# A nanobody against a Bacteroidota maturase-domain protein

The target is a group II intron maturase-specific domain-containing protein from Bacteroidota.

Target sequence: MSKITGKLFLGFDCAISISSKKRIAEKMKELDIVYLTHKSIVGVAQFLEPYIRGWVNYYGKFRLSALNPVFQLLKRRLVMWARKRYKRYKTSLNRAHDWLERVRAQFPGLFYHWRLGFY

Starting nanobody, numbered sequentially along the chain: EVQLVESGGGLVQPGRSLTLSCAASGFTVSSYVMGWYRQAPGKQRELVAAIDKGRTLNADSVKGRFTISRDNAKNSIYLQMNSLRPEDTALYYCARDERAGFEDDDLVWGQGTQVTVSS

Modelled complex:
Amino acid sequence: MSKITGKLFLGFDCAISISSKKRIAEKMKELDIVYLTHKSIVGVAQFLEPYIRGWVNYYGKFRLSALNPVFQLLKRRLVMWARKRYKRYKTSLNRAHDWLERVRAQFPGLFYHWRLGFY
Amino acid sequence: EVQLVESGGGLVQPGRSLTLSCAASGFTVSSYVMGWYRQAPGKQRELVAAIDKGRTLNADSVKGRFTISRDNAKNSIYLQMNSLRPEDTALYYCARDERAGFEDDDLVWGQGTQVTVSS
């Protein structure tokens, strides 16, 4: 009996529609995040903040955890950005990812979604 | 020749305030990410605050108490330290971050100024 309730609850955690995820992914491409290499990570965070707030406010009303795929996609874009900005990370996704995690550890409030626990 | 000269350290009582200064020569402070780092005895050097194009960042351990600022006319950065605690006792360094990577190999350091918070 309670197992059926648990399954229904898990089903509701995937509430963001496929079309909404696609729309956000298209917006990230339009913003050209990977190629903002003239900005520091601080500048990228400042530039992205209104968009990130918009996604949280509009799509997060049902469940914040439903935004996890959105912010995993954003992380992939930021890792690719780091690879283009820093020569030492050009050939290694893992090293660029680890650098981004060190930045987050030092400044957990740099990006708006980091302040909410998304990383 | 690039130089960073810190000043303003001293012995202060807990709860008091102190302002650190860093005079830069050989480059323009507004062109780089600038930061304050500290190293307590027996500990690793840690980032305290950074400034990039008017946006400021603080480490969580000093959030709400310390404020980095920049005076472009004097080519200087400052650290206002309020509500000082004994755990803020450390050697404080001004640093220039070449690529905004927050990594030791990209930093240019001063000699540091000692802050001691004690009764």

All structures and shifts in binding described here come from computation, not experiment.

## 1. D52L

In CDR2 of the starting binder, D52 hydrogen-bonds to target S40 and rests against V42. Leucine here is predicted to diminish binding, and the design has no reliable pose. Its side chain cannot hydrogen-bond to S40, which may explain the loss.

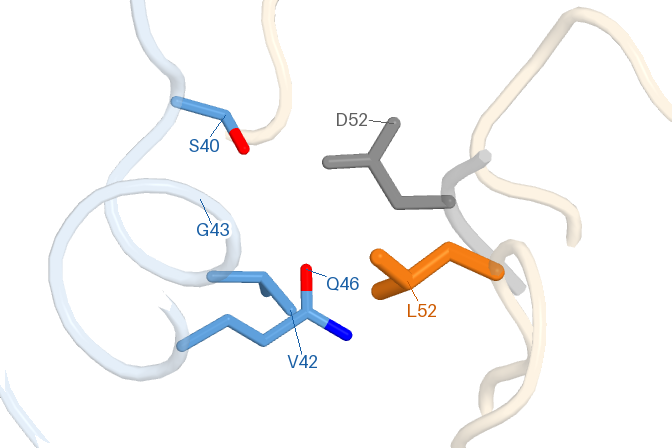
D52L, with the old side chain in gray, the new one in orange, and target S40, V42, G43 and Q46 in blue. These views use one predicted model apiece and draw its polar contacts as dashes; some don't hold up in repeat predictions, and the text doesn't count them.

## 2. D52N/R55I

Asparagine removes the charge of binder D52, while isoleucine replaces R55, which touches target V42 and hydrogen-bonds to the L110 backbone near R115. The pair is predicted to diminish binding. The pose is uncertain, and a disturbed hydrogen bond at either position could be responsible.

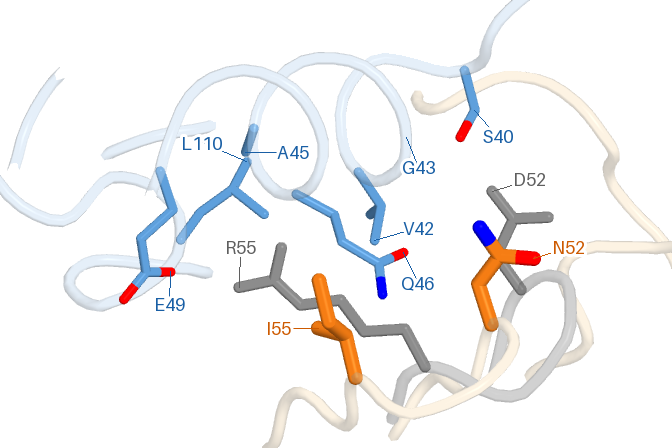
D52N/R55I among target residues including S40, V42 and L110.

## 3. G101F

Binder G101, in CDR3, hydrogen-bonds through its backbone to target W99. The change is predicted to diminish binding sharply. No dependable pose emerges, but a phenyl ring may be too bulky where the loop approaches the target.

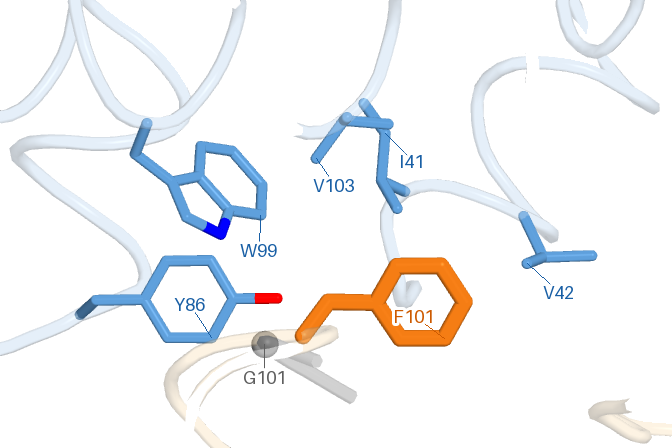
G101F beside target I41, V42, Y86, W99 and V103.

## 4. A100L

The neighboring binder residue, A100, makes a backbone hydrogen bond to target Y86. With leucine, predicted binding diminishes and the nanobody cannot be placed with confidence. Leucine offers the same backbone, so its extra bulk is a possible cause.

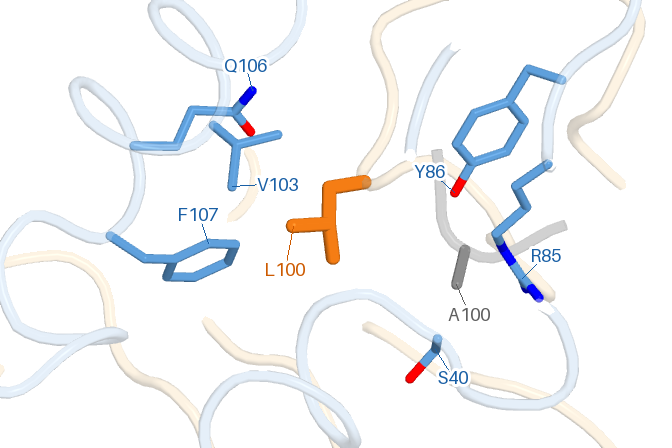
A100L laid onto the earlier pose, near target S40, R85 and Y86.

## 5. A59Y/R99N

Binder A59 only grazes target Q106 and F107, whereas binder R99 lies against target Y86 and makes backbone hydrogen bonds to R85 and Y86. Together the changes are predicted to diminish binding greatly. Without a trustworthy pose, crowding at 59 cannot be distinguished from lost packing at 99.

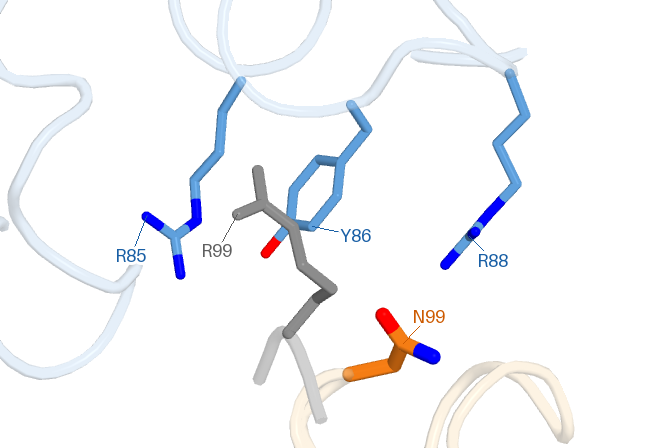
R99N overlaid on the earlier pose, with target R85, Y86 and R88.

## 6. F102L

The ring of binder F102 sits against target V42 and F107. Leucine is predicted to diminish binding severely, and its contacts are uncertain. Since leucine is also nonpolar, the site probably depends on the ring's size or flat shape.

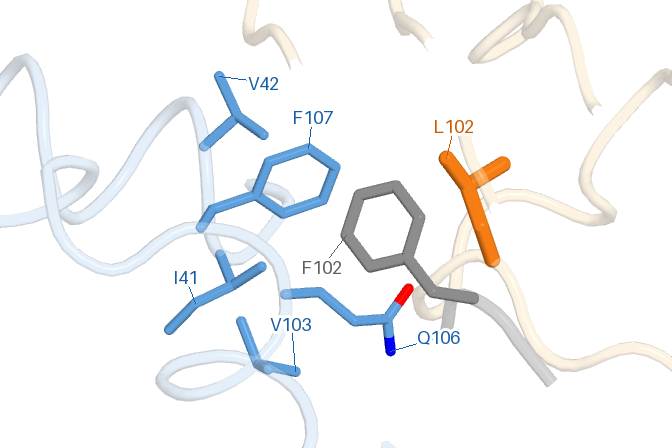
F102L on the earlier pose, near target I41, V42 and F107.

## 7. F102E

Glutamate takes the place of the same binder ring beside target V42 and F107. Predicted binding again diminishes steeply, with no settled pose. Loss of aromatic packing would account for both results, and burying a charge may add a further cost.

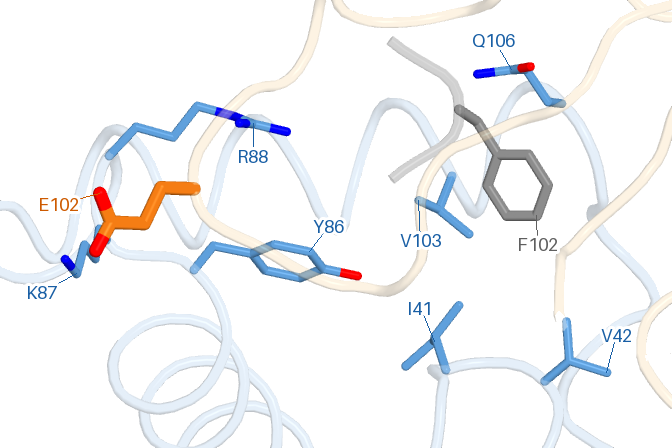
F102E on the earlier pose, with target residues including V42, Y86 and V103.

## 8. R99F

This design changes only binder R99, whose backbone bonds to target R85 and Y86 and which leans on the Y86 ring. The change is predicted to diminish binding markedly. The resulting geometry is unclear, though a rigid ring may fit poorly where a slender, flexible chain lay.

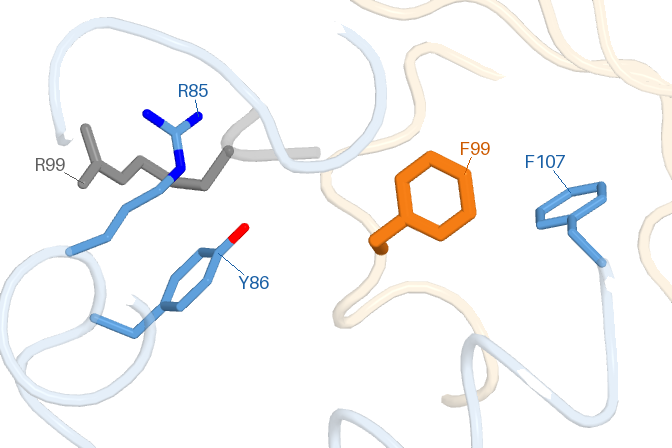
R99F superimposed on the earlier pose, with target R85, Y86 and F107.

## 9. L57K

In CDR2, binder L57 nestles against target F107 and L110. Lysine is predicted to diminish binding strongly and yields no convincing pose. A likely reason is the cost of removing water from a charged group at a nonpolar patch.

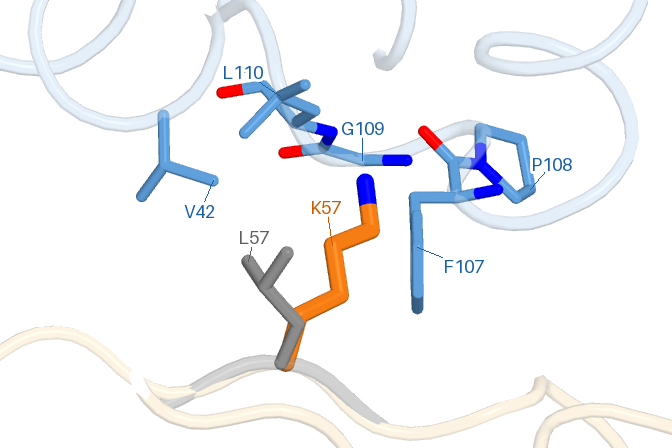
L57K laid onto the earlier pose, near target V42, F107 and L110.

## 10. A100E

Binder A100, bonded by its backbone to target Y86, becomes glutamate. Predicted binding diminishes greatly, and the starting design remains the running best. No pose is reliable, but the losses with both leucine and glutamate suggest limited room, perhaps with an added penalty for charge.

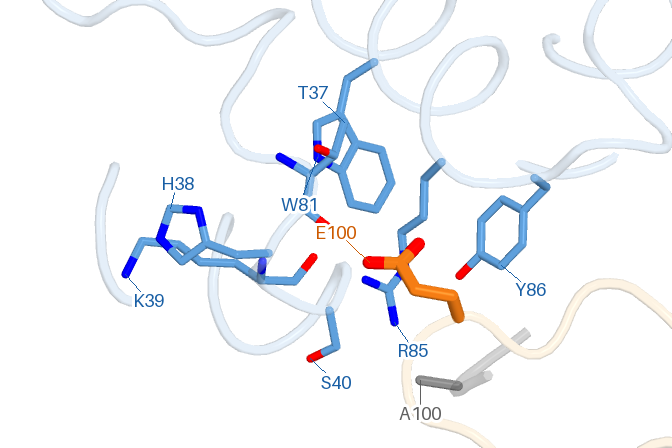
A100E on the earlier pose, near target K39, W81, R85 and Y86.

## 11. R99K

Lysine replaces binder R99 at its contact with target R85 and Y86. The change is predicted to boost binding, and this design becomes the running best. K99 keeps the backbone hydrogen bonds and the packing against Y86, and lies near the like charge of target R88. These contacts do not explain the gain.

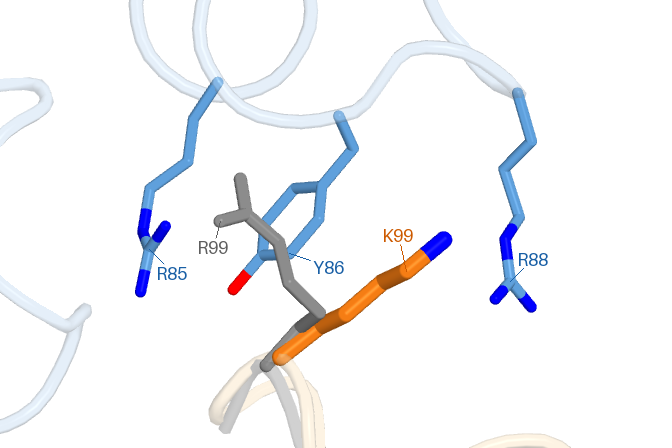
R99K beside target R85, Y86 and R88.

## 12. K99D

Aspartate reverses the charge of binder K99, which touches target R85 and Y86 close to R88. The reversal is predicted to diminish binding, so lysine stays.

D99 still rests on Y86 and forms a salt bridge with R85, and binder D105 gains one with target R88. However, of the backbone hydrogen bonds at 99, only that to R85 survives. Losing the bond to Y86 may outweigh the improved match of charges.

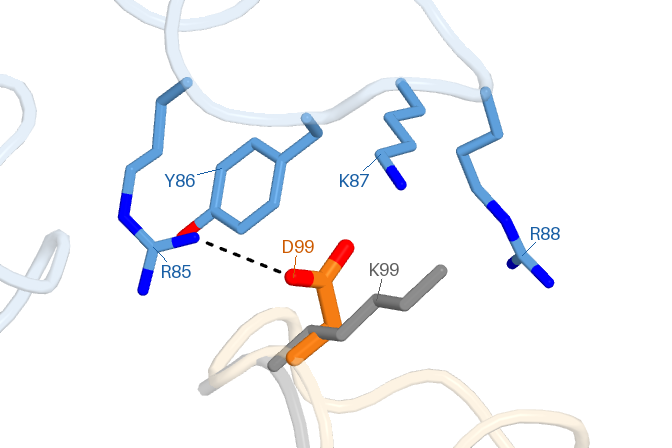
K99D with target R85, Y86, K87 and R88.

## 13. G101T

Threonine adds a short, branched side chain at binder G101, whose backbone bonds to target W99. This is predicted to boost binding, and T101 joins K99 in the running best. The hydrogen bond persists, and the new residue also presses against target Y86. Threonine plausibly fills a space that glycine leaves empty and that is too small for phenylalanine.

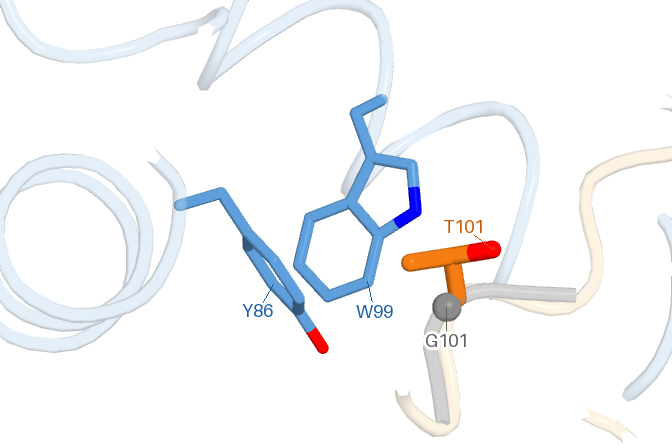
G101T with target Y86 and W99.

## 14. N58Y/E103R

Binder N58 brushes target F107, while binder E103 lies against target W99 and forms a salt bridge with R102. The combination is predicted to diminish binding and is not kept.

Y58 makes no more than a glancing contact. R103 rests against target R88, with its positive charge near both R88 and R102, and binder F102 loses a backbone hydrogen bond to target Q106. Trading a salt bridge for repulsion is the likelier cause, although neither change is tested alone.

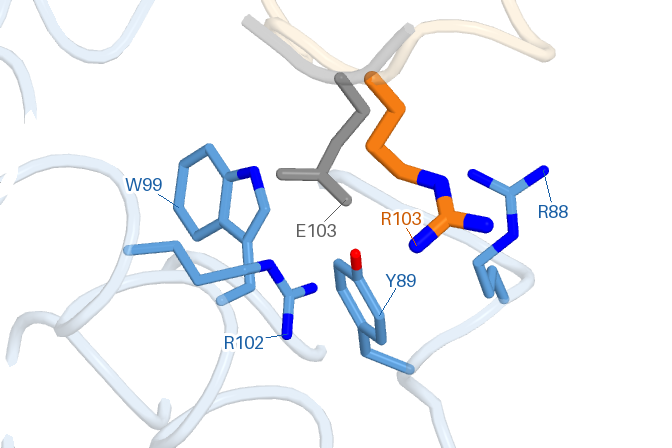
E103R among target R88, Y89, W99 and R102.

## 15. K99R/D105E

Binder K99, bonded through its backbone to target R85 and Y86, returns to arginine, and binder D105, which has no stable partner, lengthens by a methylene group. The pair is predicted to boost binding, giving a running best with R99, T101 and E105.

E105 both lies against target R88 and forms a salt bridge with it. R99 keeps the backbone bonds and rests on Y86, near R88. Meanwhile binder F102 loses contact with target I41 and its backbone bond to Q106. Glutamate's longer reach is a plausible source of the gain, but its effect cannot be separated from that of K99R.

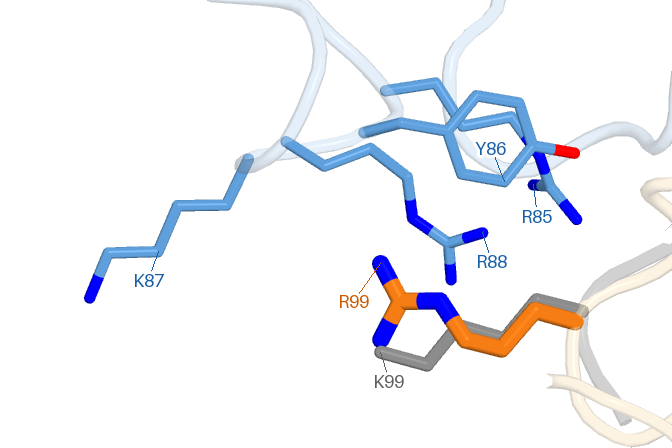
K99R beside target R85, Y86, K87 and R88.

## 16. E103A/E105D

This design shortens binder E103, which engages target W99 and R102, and binder E105, which pairs with target R88. It is predicted to diminish binding drastically. Neither A103 nor D105 holds a lasting contact, so the loss probably reflects the removal of both salt bridges and the accompanying packing.

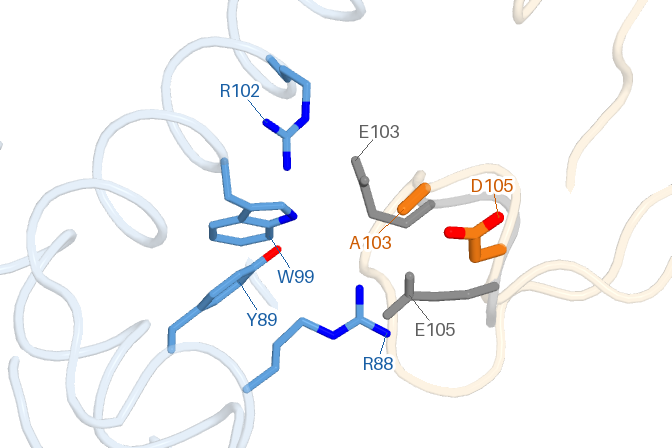
E103A/E105D with target R88, Y89, W99 and R102.

## 17. E103D

Aspartate preserves the charge of binder E103, the partner of target W99 and R102, on a shorter chain. Predicted binding diminishes, so glutamate stays. D103 retains the salt bridge but no longer lies against W99, while binder F102 regains its backbone bond to target Q106. Glutamate therefore seems to contribute through its carbon chain as well as its charge.

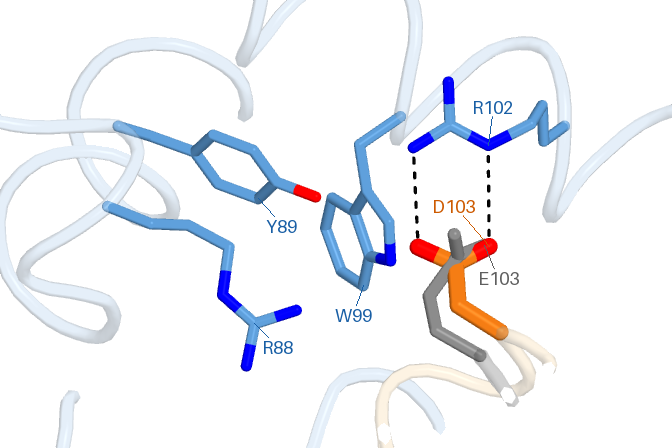
E103D near target R88, Y89, W99 and R102.

## 18. N58I

Isoleucine replaces binder N58, at the fringe of target F107. Predicted binding is essentially unchanged, and the running best stands. I58 also only skims F107, probably too lightly for its nonpolar surface to matter.

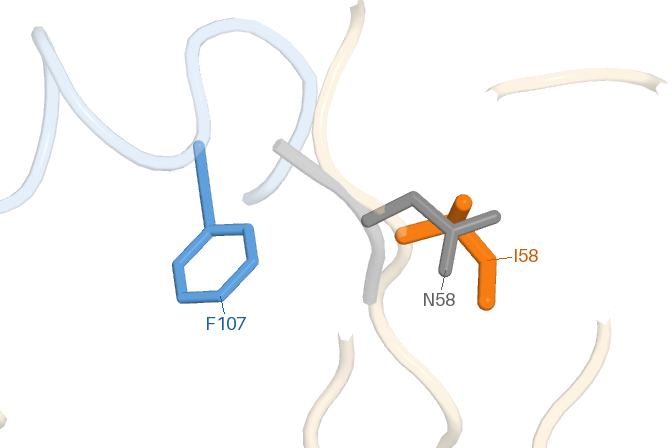
N58I beside target F107.

## What the target asks of a binder

The best design overall is design 15, which differs from the start by G101T/D105E. Its modelled interface is confident, and it is predicted to bind far better than the starting nanobody.

Final sequence: EVQLVESGGGLVQPGRSLTLSCAASGFTVSSYVMGWYRQAPGKQRELVAAIDKGRTLNADSVKGRFTISRDNAKNSIYLQMNSLRPEDTALYYCARDERATFEDEDLVWGQGTQVTVSS

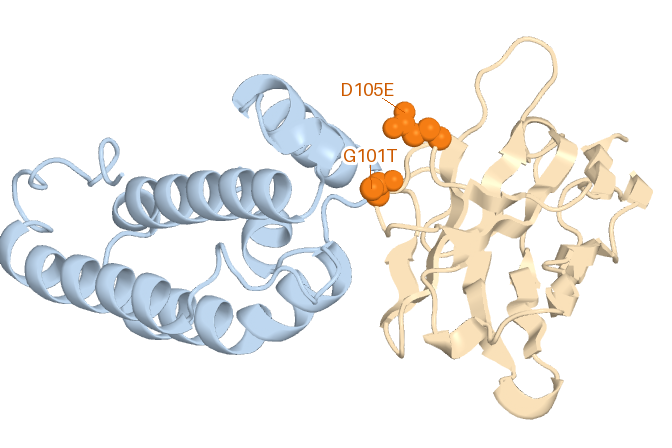
The final complex, with the target in pale blue, the binder in pale orange, and the G101T and D105E side chains as orange spheres.

At the target's nonpolar patch of V42, F107 and L110, the predictions favor an aromatic ring at binder position 102 and leucine at 57. Binder D52 and R55 add hydrogen bonds to target S40 and the L110 backbone, while framework L47 and D60, never varied, touch target F107 and P108. Binder position 58 appears to contribute little.

Along target R85, Y86 and W99, they favor preserving the backbone hydrogen bonds of binder residues 99 to 101, with a long, flexible basic residue at 99, a small alanine at 100 and a compact threonine at 101. Facing target R102 and R88, they favor glutamates at binder 103 and 105, long enough to pack as well as pair charges, with binder D106 also bridging to R88.

The predictions argue against charged residues at binder 57 or 102, loss of the ring at 102, leucine at 52, larger side chains at 100, phenylalanine at 99 or 101, aspartate at 99, and a shortened or positive side chain at 103.